# Swapping residues in an antibody against GfV-B65-ORF1

The target was GfV-B65-ORF1, a protein from an ichnoviriform, possibly represented here by a single domain. The site was a largely helical surface, mixing hydrophobic and polar side chains, with a short loop at one edge.

Target sequence: MIICLSLFFRSSIATMSGHLGGSEWVDKLVADIIACDNELQAYTQLEKIGTDEKIKMATIRAKKEMLIVELRRAVRFWSVVPAYIKDIILSSTM

Starting antibody variable domains: VH: QVQLQQSGAEVKKPGESLKISCKGSGYDFTFHWIGWVRQMPGKGLEWMGIILPLVSLTRYSPSFQGQVTISADKSISTAYMQWSSLKASDTAMYYCARDIDEGDGLDFPFLIEAFDIWGQGTMVTVSS VL: DIQMTQSPSTLSASVGDRVTITCRASQSVRNNRAWYQQKPGKAPKLLIYQASTLQSGVPSRFSGSESGTEFTLTISSLQPDDFATYYCQQYFGGIFTFGQGTKLEIK

Nothing here was measured: the structures were models, and every effect on binding was a computed judgment of the modelled interface. Numbering runs sequentially along each chain, not by an antibody scheme. Binder residues are marked heavy-chain or light-chain, and unmarked residues belong to the target. Each trial was compared with the working design, the best so far.

## Trial 1: light-chain p.Asn31Gln + p.Tyr91Arg

Light-chain Asn31 grazed the target's Gln45, and light-chain Tyr91 made a backbone hydrogen bond to it. The variant was predicted to bind far more weakly. No reliable pose emerged, so neither swap could be singled out.

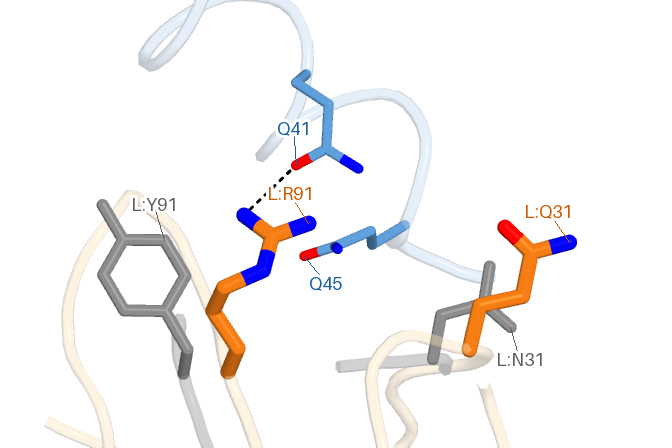
Light-chain p.Asn31Gln + p.Tyr91Arg near Gln41 and Gln45, with old side chains gray, new ones orange and target residues blue. Only one of the repeated predictions is pictured each time, with dashes for its possible hydrogen bonds; only those that persist from model to model count as bonds in the text.

## Trial 2: heavy-chain p.Leu54His + light-chain p.Arg30Asn

Heavy-chain Leu54 rested against Tyr84, while light-chain Arg30 hydrogen-bonded with Gln45 and lay against Glu47. Much weaker binding was predicted, with no dependable pose. Losing a greasy contact or a long, positive side chain beside an acid could have been responsible.

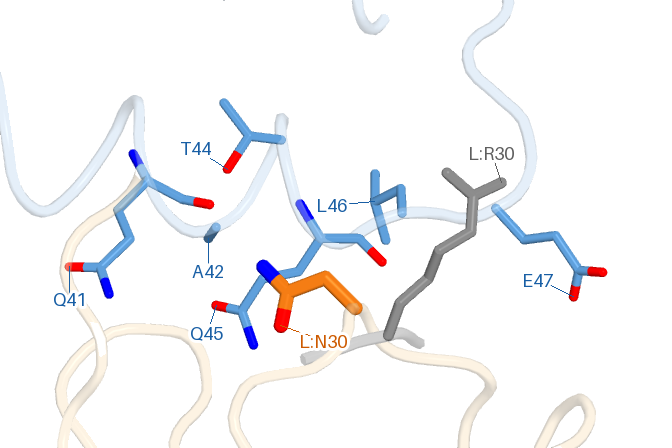
Light-chain p.Arg30Asn, overlaid on the earlier pose, near Gln41, Gln45, Leu46 and Glu47.

## Trial 3: heavy-chain p.Trp33Asn + p.Leu111Thr

Heavy-chain Trp33 brushed Ile34 and Asn38, and heavy-chain Leu111 leaned on Gln41. This pair was predicted to bind far more weakly, and its placement was uncertain. Both swaps removed hydrophobic bulk, which may have supported the binding loops.

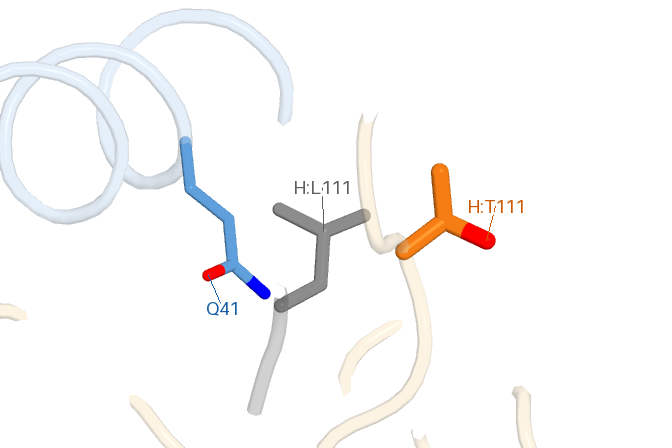
Heavy-chain p.Leu111Thr, overlaid on the earlier pose, beside Gln41.

## Trial 4: heavy-chain p.Leu54Phe + p.Phe108Trp

Heavy-chain Leu54 contacted Tyr84, and heavy-chain Phe108 covered Asp37 and Leu40. With both enlarged, the antibody was predicted to bind much more weakly. The model found no convincing pose, though either site might have required a particular side-chain shape.

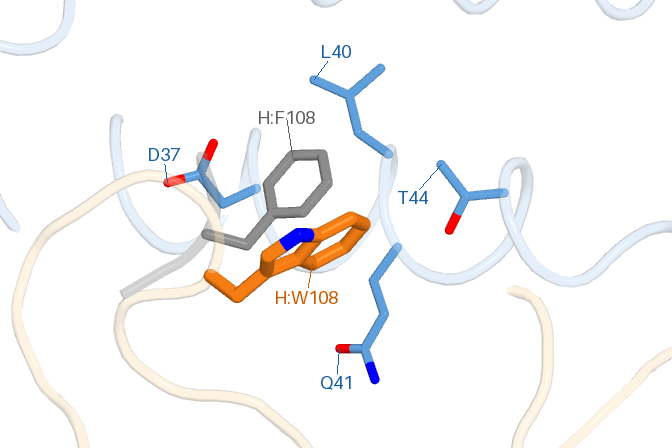
Heavy-chain p.Phe108Trp near Asp37, Leu40, Gln41 and Thr44.

## Trial 5: heavy-chain p.Asp107Pro + p.Pro109Arg

Heavy-chain Asp107 had no consistent target contact, and heavy-chain Pro109 only skimmed Asp37. The variant was predicted to bind far more tightly and became the working design.

Heavy-chain Arg109 formed a salt bridge with Asp87 and a backbone hydrogen bond to Asp37, while heavy-chain Pro107 lightly touched Asp37 and Lys64. Heavy-chain Phe108 gained contact with Gln41, and light-chain Asn32 hydrogen-bonded to Gln45, although backbone bonds from heavy-chain Ile112 and light-chain Tyr91 disappeared. Removing a negative charge and adding a positive one plausibly suited this acidic patch, and proline may have stiffened the loop. Neither swap was tested alone.

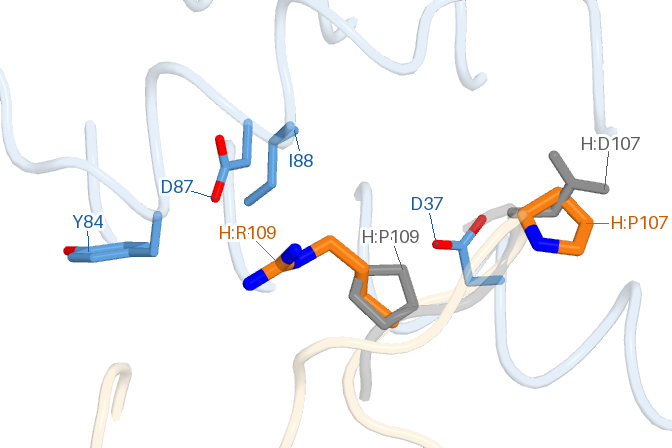
Heavy-chain p.Asp107Pro + p.Pro109Arg near Asp37, Tyr84, Asp87 and Ile88.

## Trial 6: heavy-chain p.Phe31Ile + light-chain p.Arg30Ala

Heavy-chain Phe31 lay against Tyr84, and light-chain Arg30 engaged Gln45, Glu47 and the backbone of Leu46. The prediction was for weaker binding. Heavy-chain Ile31 had no lasting contact, and light-chain Ala30 merely grazed Gln45, suggesting that one or both lacked the necessary reach.

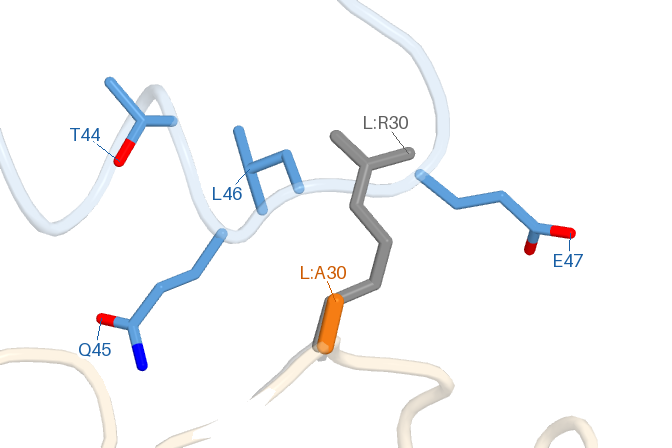
Light-chain p.Arg30Ala beside Thr44, Gln45, Leu46 and Glu47.

## Trial 7: heavy-chain p.Pro107Trp + light-chain p.Asn31Leu

Heavy-chain Pro107 brushed Asp37 and Lys64, as light-chain Asn31 did Gln45. The pair was predicted to bind more weakly. Heavy-chain Trp107 added a backbone hydrogen bond to Lys64, and light-chain Leu31 remained peripheral. Other backbone bonds returned, but heavy-chain Phe108 left Gln41 and light-chain Asn32 lost its bond to Gln45. Replacing proline may have altered the loop's shape.

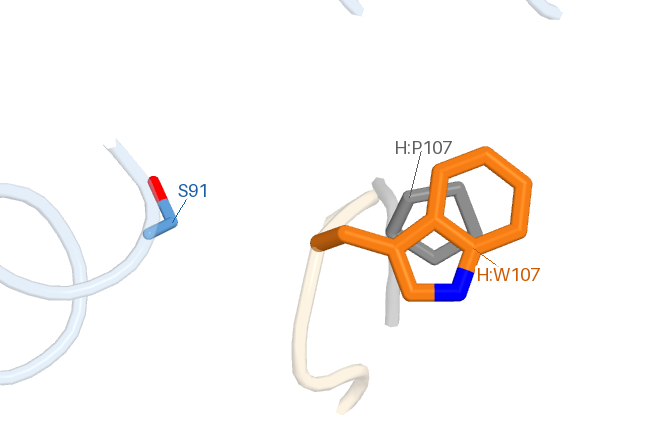
Heavy-chain p.Pro107Trp near Ser91.

## Trial 8: heavy-chain p.Pro107Gly + p.Phe108Val

Heavy-chain Pro107 sat lightly against Asp37 and Lys64, and heavy-chain Phe108 spanned Asp37, Leu40 and Gln41. These swaps were predicted to weaken binding. Heavy-chain Gly107 grazed Ser91, heavy-chain Val108 met Asp87 instead, and heavy-chain Arg109 lost its bond to Asp37. A more flexible loop lacking its aromatic ring probably settled differently.

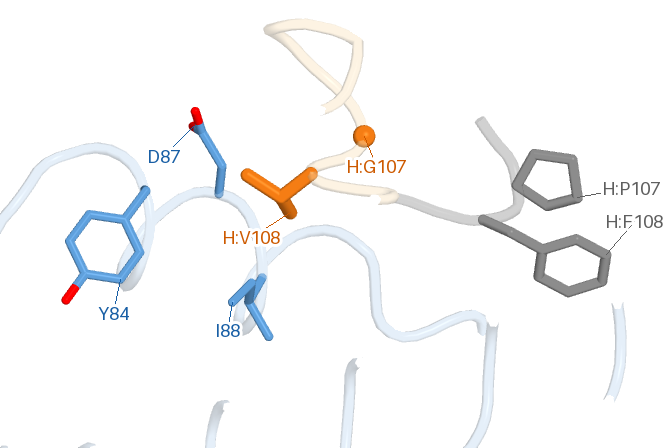
Heavy-chain p.Pro107Gly + p.Phe108Val near Tyr84, Asp87 and Ile88, with the old binder overlaid on the new pose.

## Trial 9: light-chain p.Arg30Lys + p.Tyr91Asp

Light-chain Arg30 held Gln45, Leu46 and Glu47, whereas light-chain Tyr91 now only brushed Asn38 and Gln45. The variant was predicted to bind far more weakly and had no trustworthy pose. Lysine kept the charge but lacked arginine's branched hydrogen-bonding group, and the tyrosine ring may have had a structural role.

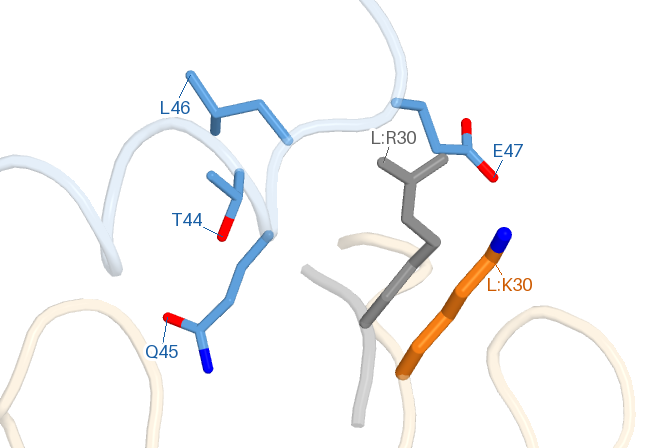
Light-chain p.Arg30Lys beside Thr44, Gln45, Leu46 and Glu47.

## Trial 10: heavy-chain p.Leu54Gln + p.Phe108Ile

Heavy-chain Leu54 touched Tyr84, and heavy-chain Phe108 lay across Asp37, Leu40 and Gln41. Binding was predicted to be weaker. Heavy-chain Gln54 kept the Tyr84 contact and added a hydrogen bond, but heavy-chain Ile108 moved to Tyr84 and Asp87. Heavy-chain Arg109 lost both its salt bridge and its Asp37 bond. Together with trials 4 and 8, this suggested that phenylalanine's particular shape helped seat the loop.

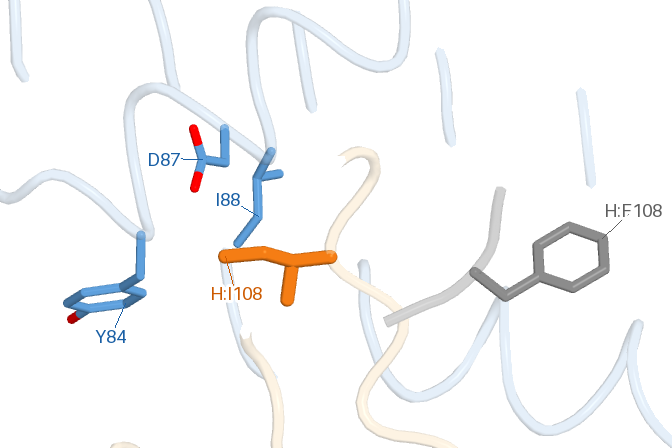
Heavy-chain p.Phe108Ile near Tyr84, Asp87 and Ile88, with the old binder overlaid on the new pose.

## Trial 11: heavy-chain p.Trp33Tyr + p.Leu52Phe

Heavy-chain Trp33 skimmed Ile34 and Asn38, and heavy-chain Leu52 pressed against Ile34. The result was predicted to bind much more weakly. Yet heavy-chain Tyr33 hydrogen-bonded to Asn38, and heavy-chain Phe52 still met Ile34. Heavy-chain Phe108 lost Gln41, but the contacts did not explain so large a drop.

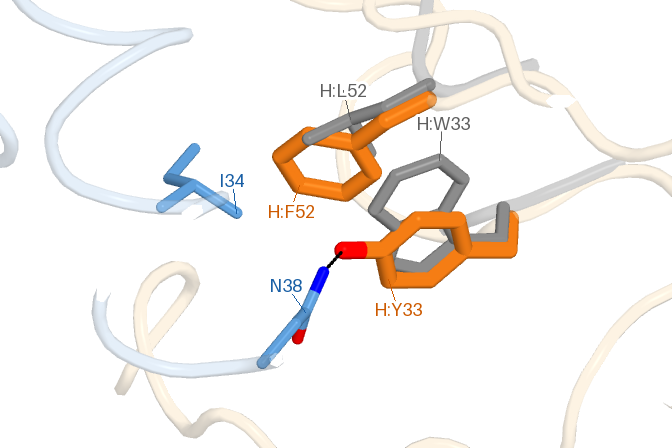
Heavy-chain p.Trp33Tyr + p.Leu52Phe near Ile34 and Asn38.

## Trial 12: heavy-chain p.Asp104Arg + light-chain p.Gly93Ala

Heavy-chain Asp104 made no regular target contact, and light-chain Gly93 grazed Ala42. This variant was predicted to bind more tightly, and both swaps entered the working design.

Neither new residue gained a contact, but heavy-chain Leu111 now reached Asn38 and light-chain Phe92 regained Gln45. The effect was probably indirect: the charge reversal may have suited the site's acidic residues, or alanine may have steadied its loop.

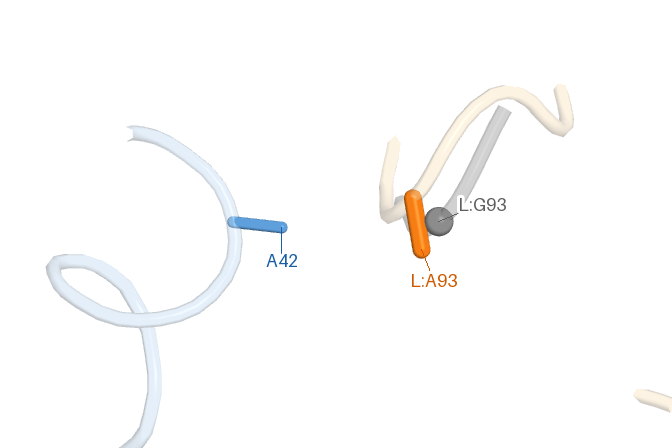
Light-chain p.Gly93Ala beside Ala42.

## Trial 13: heavy-chain p.Phe31Tyr + p.Leu57Gln

Heavy-chain Phe31 rested on Tyr84, and heavy-chain Leu57 covered Ala31 and Ile34. The antibody was predicted to bind more weakly with these swaps. Heavy-chain Tyr31 retained Tyr84, and heavy-chain Gln57 touched Ala31 and hydrogen-bonded to its backbone. However, both heavy-chain Gln57 and heavy-chain Leu52 came away from Ile34, so the new bond may not have repaid the lost hydrophobic packing.

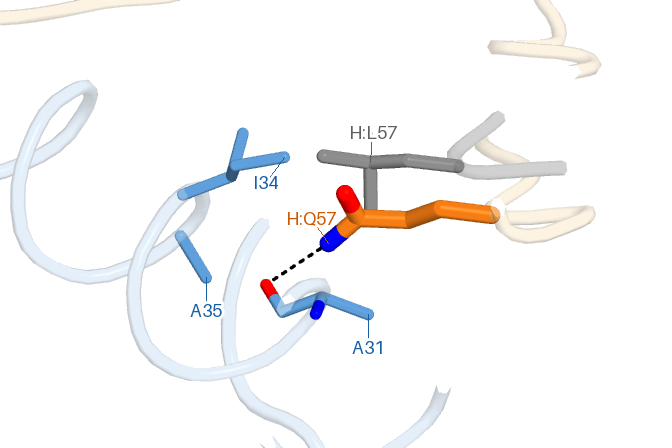
Heavy-chain p.Leu57Gln near Ala31, Ile34 and Ala35.

## Trial 14: heavy-chain p.Phe110Tyr + p.Ile112Leu

Heavy-chain Phe110 lay against Ile34 and made a backbone hydrogen bond to Asn38, while heavy-chain Ile112 brushed Asn38 and Gln41. Predicted binding was about the same, and the working design stood. Heavy-chain Tyr110 preserved both interactions, and heavy-chain Leu112 made a backbone bond to Gln41. The Asp87 salt bridge was lost, so gains and losses may have cancelled.

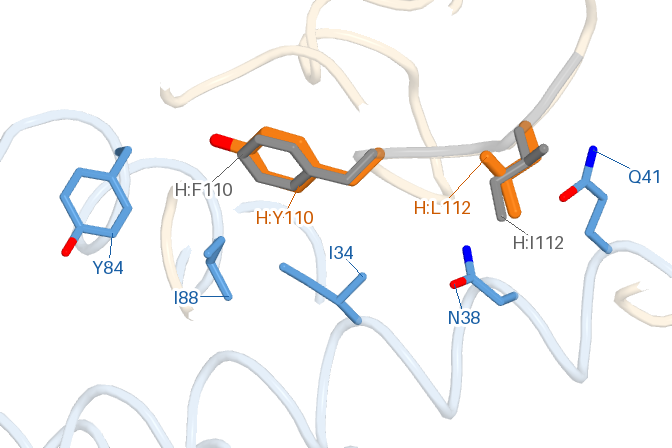
Heavy-chain p.Phe110Tyr + p.Ile112Leu near Ile34, Asn38, Gln41, Tyr84 and Ile88.

## Trial 15: heavy-chain p.Asp101His + p.Phe110Tyr

Heavy-chain Asp101 had no stable target contact, and heavy-chain Phe110 engaged Ile34 and Asn38. The pair was predicted to bind about as tightly and was not kept. Heavy-chain His101 made no steady contact either, and heavy-chain Tyr110 retained both partners. The pose shifted, exchanging some contacts of heavy-chain Phe108 and heavy-chain Arg109 for backbone bonds to Gln41 and Gln45. The added hydroxyl again appeared tolerable.

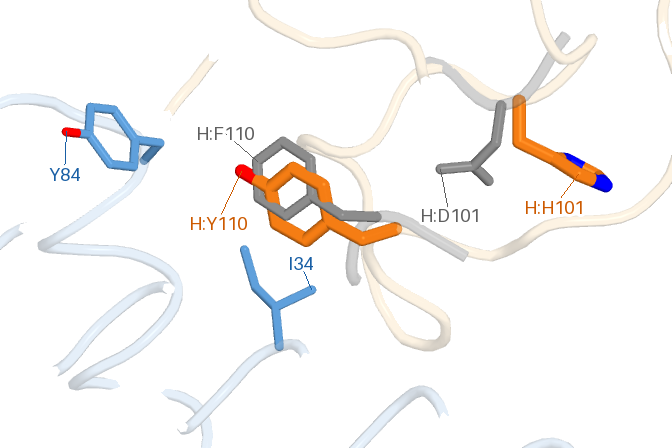
Heavy-chain p.Asp101His + p.Phe110Tyr, with Ile34 and Tyr84 drawn.

## The resulting design

The best design came from trial 12 and carried heavy-chain p.Asp104Arg + p.Asp107Pro + p.Pro109Arg + light-chain p.Gly93Ala. It was predicted to bind far more tightly than the start, with a confidently modelled interface.

Final sequence: VH: QVQLQQSGAEVKKPGESLKISCKGSGYDFTFHWIGWVRQMPGKGLEWMGIILPLVSLTRYSPSFQGQVTISADKSISTAYMQWSSLKASDTAMYYCARDIDEGRGLPFRFLIEAFDIWGQGTMVTVSS VL: DIQMTQSPSTLSASVGDRVTITCRASQSVRNNRAWYQQKPGKAPKLLIYQASTLQSGVPSRFSGSESGTEFTLTISSLQPDDFATYYCQQYFAGIFTFGQGTKLEIK

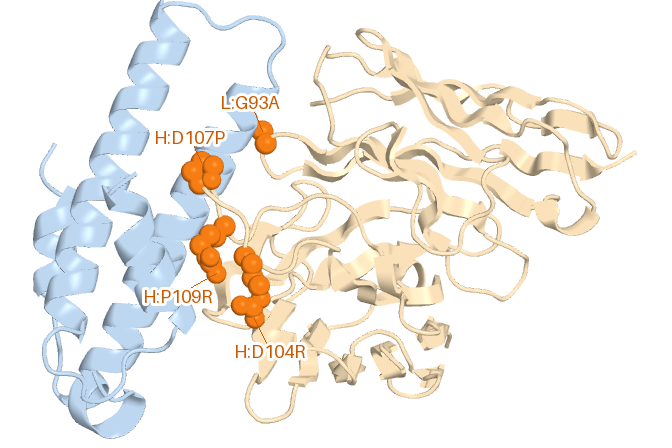
The final complex, with the target pale blue, the binder pale orange and side chains that differ from the start as orange spheres.

## What this target wants from a binder

The predictions favored hydrophobic cover for the target's Val30, Ala31 and Ile34, supplied by heavy-chain Leu52, Val55 and Leu57 and an aromatic ring at heavy-chain 110. Heavy-chain Phe31 and Leu54 similarly covered the target's Tyr84.

Near the target's Asp37 and Asp87, they favored a less acidic loop containing heavy-chain Pro107, Phe108 and Arg109, with heavy-chain Leu111 against the target's Asn38 and Gln41. At the target's Gln45 to Glu47 edge, the preferred design used light-chain Ser28 and Arg30 for hydrogen bonds and light-chain Asn32 and Phe92 for packing.

Because all swaps came in pairs, single-position preferences remained inferences. The predictions argued against replacing heavy-chain Phe108 or light-chain Arg30, and against trading hydrophobic packing for one extra hydrogen bond. They also cautioned against treating light contact as expendable: every variant that changed heavy-chain Trp33 or light-chain Tyr91 was predicted to bind far more weakly.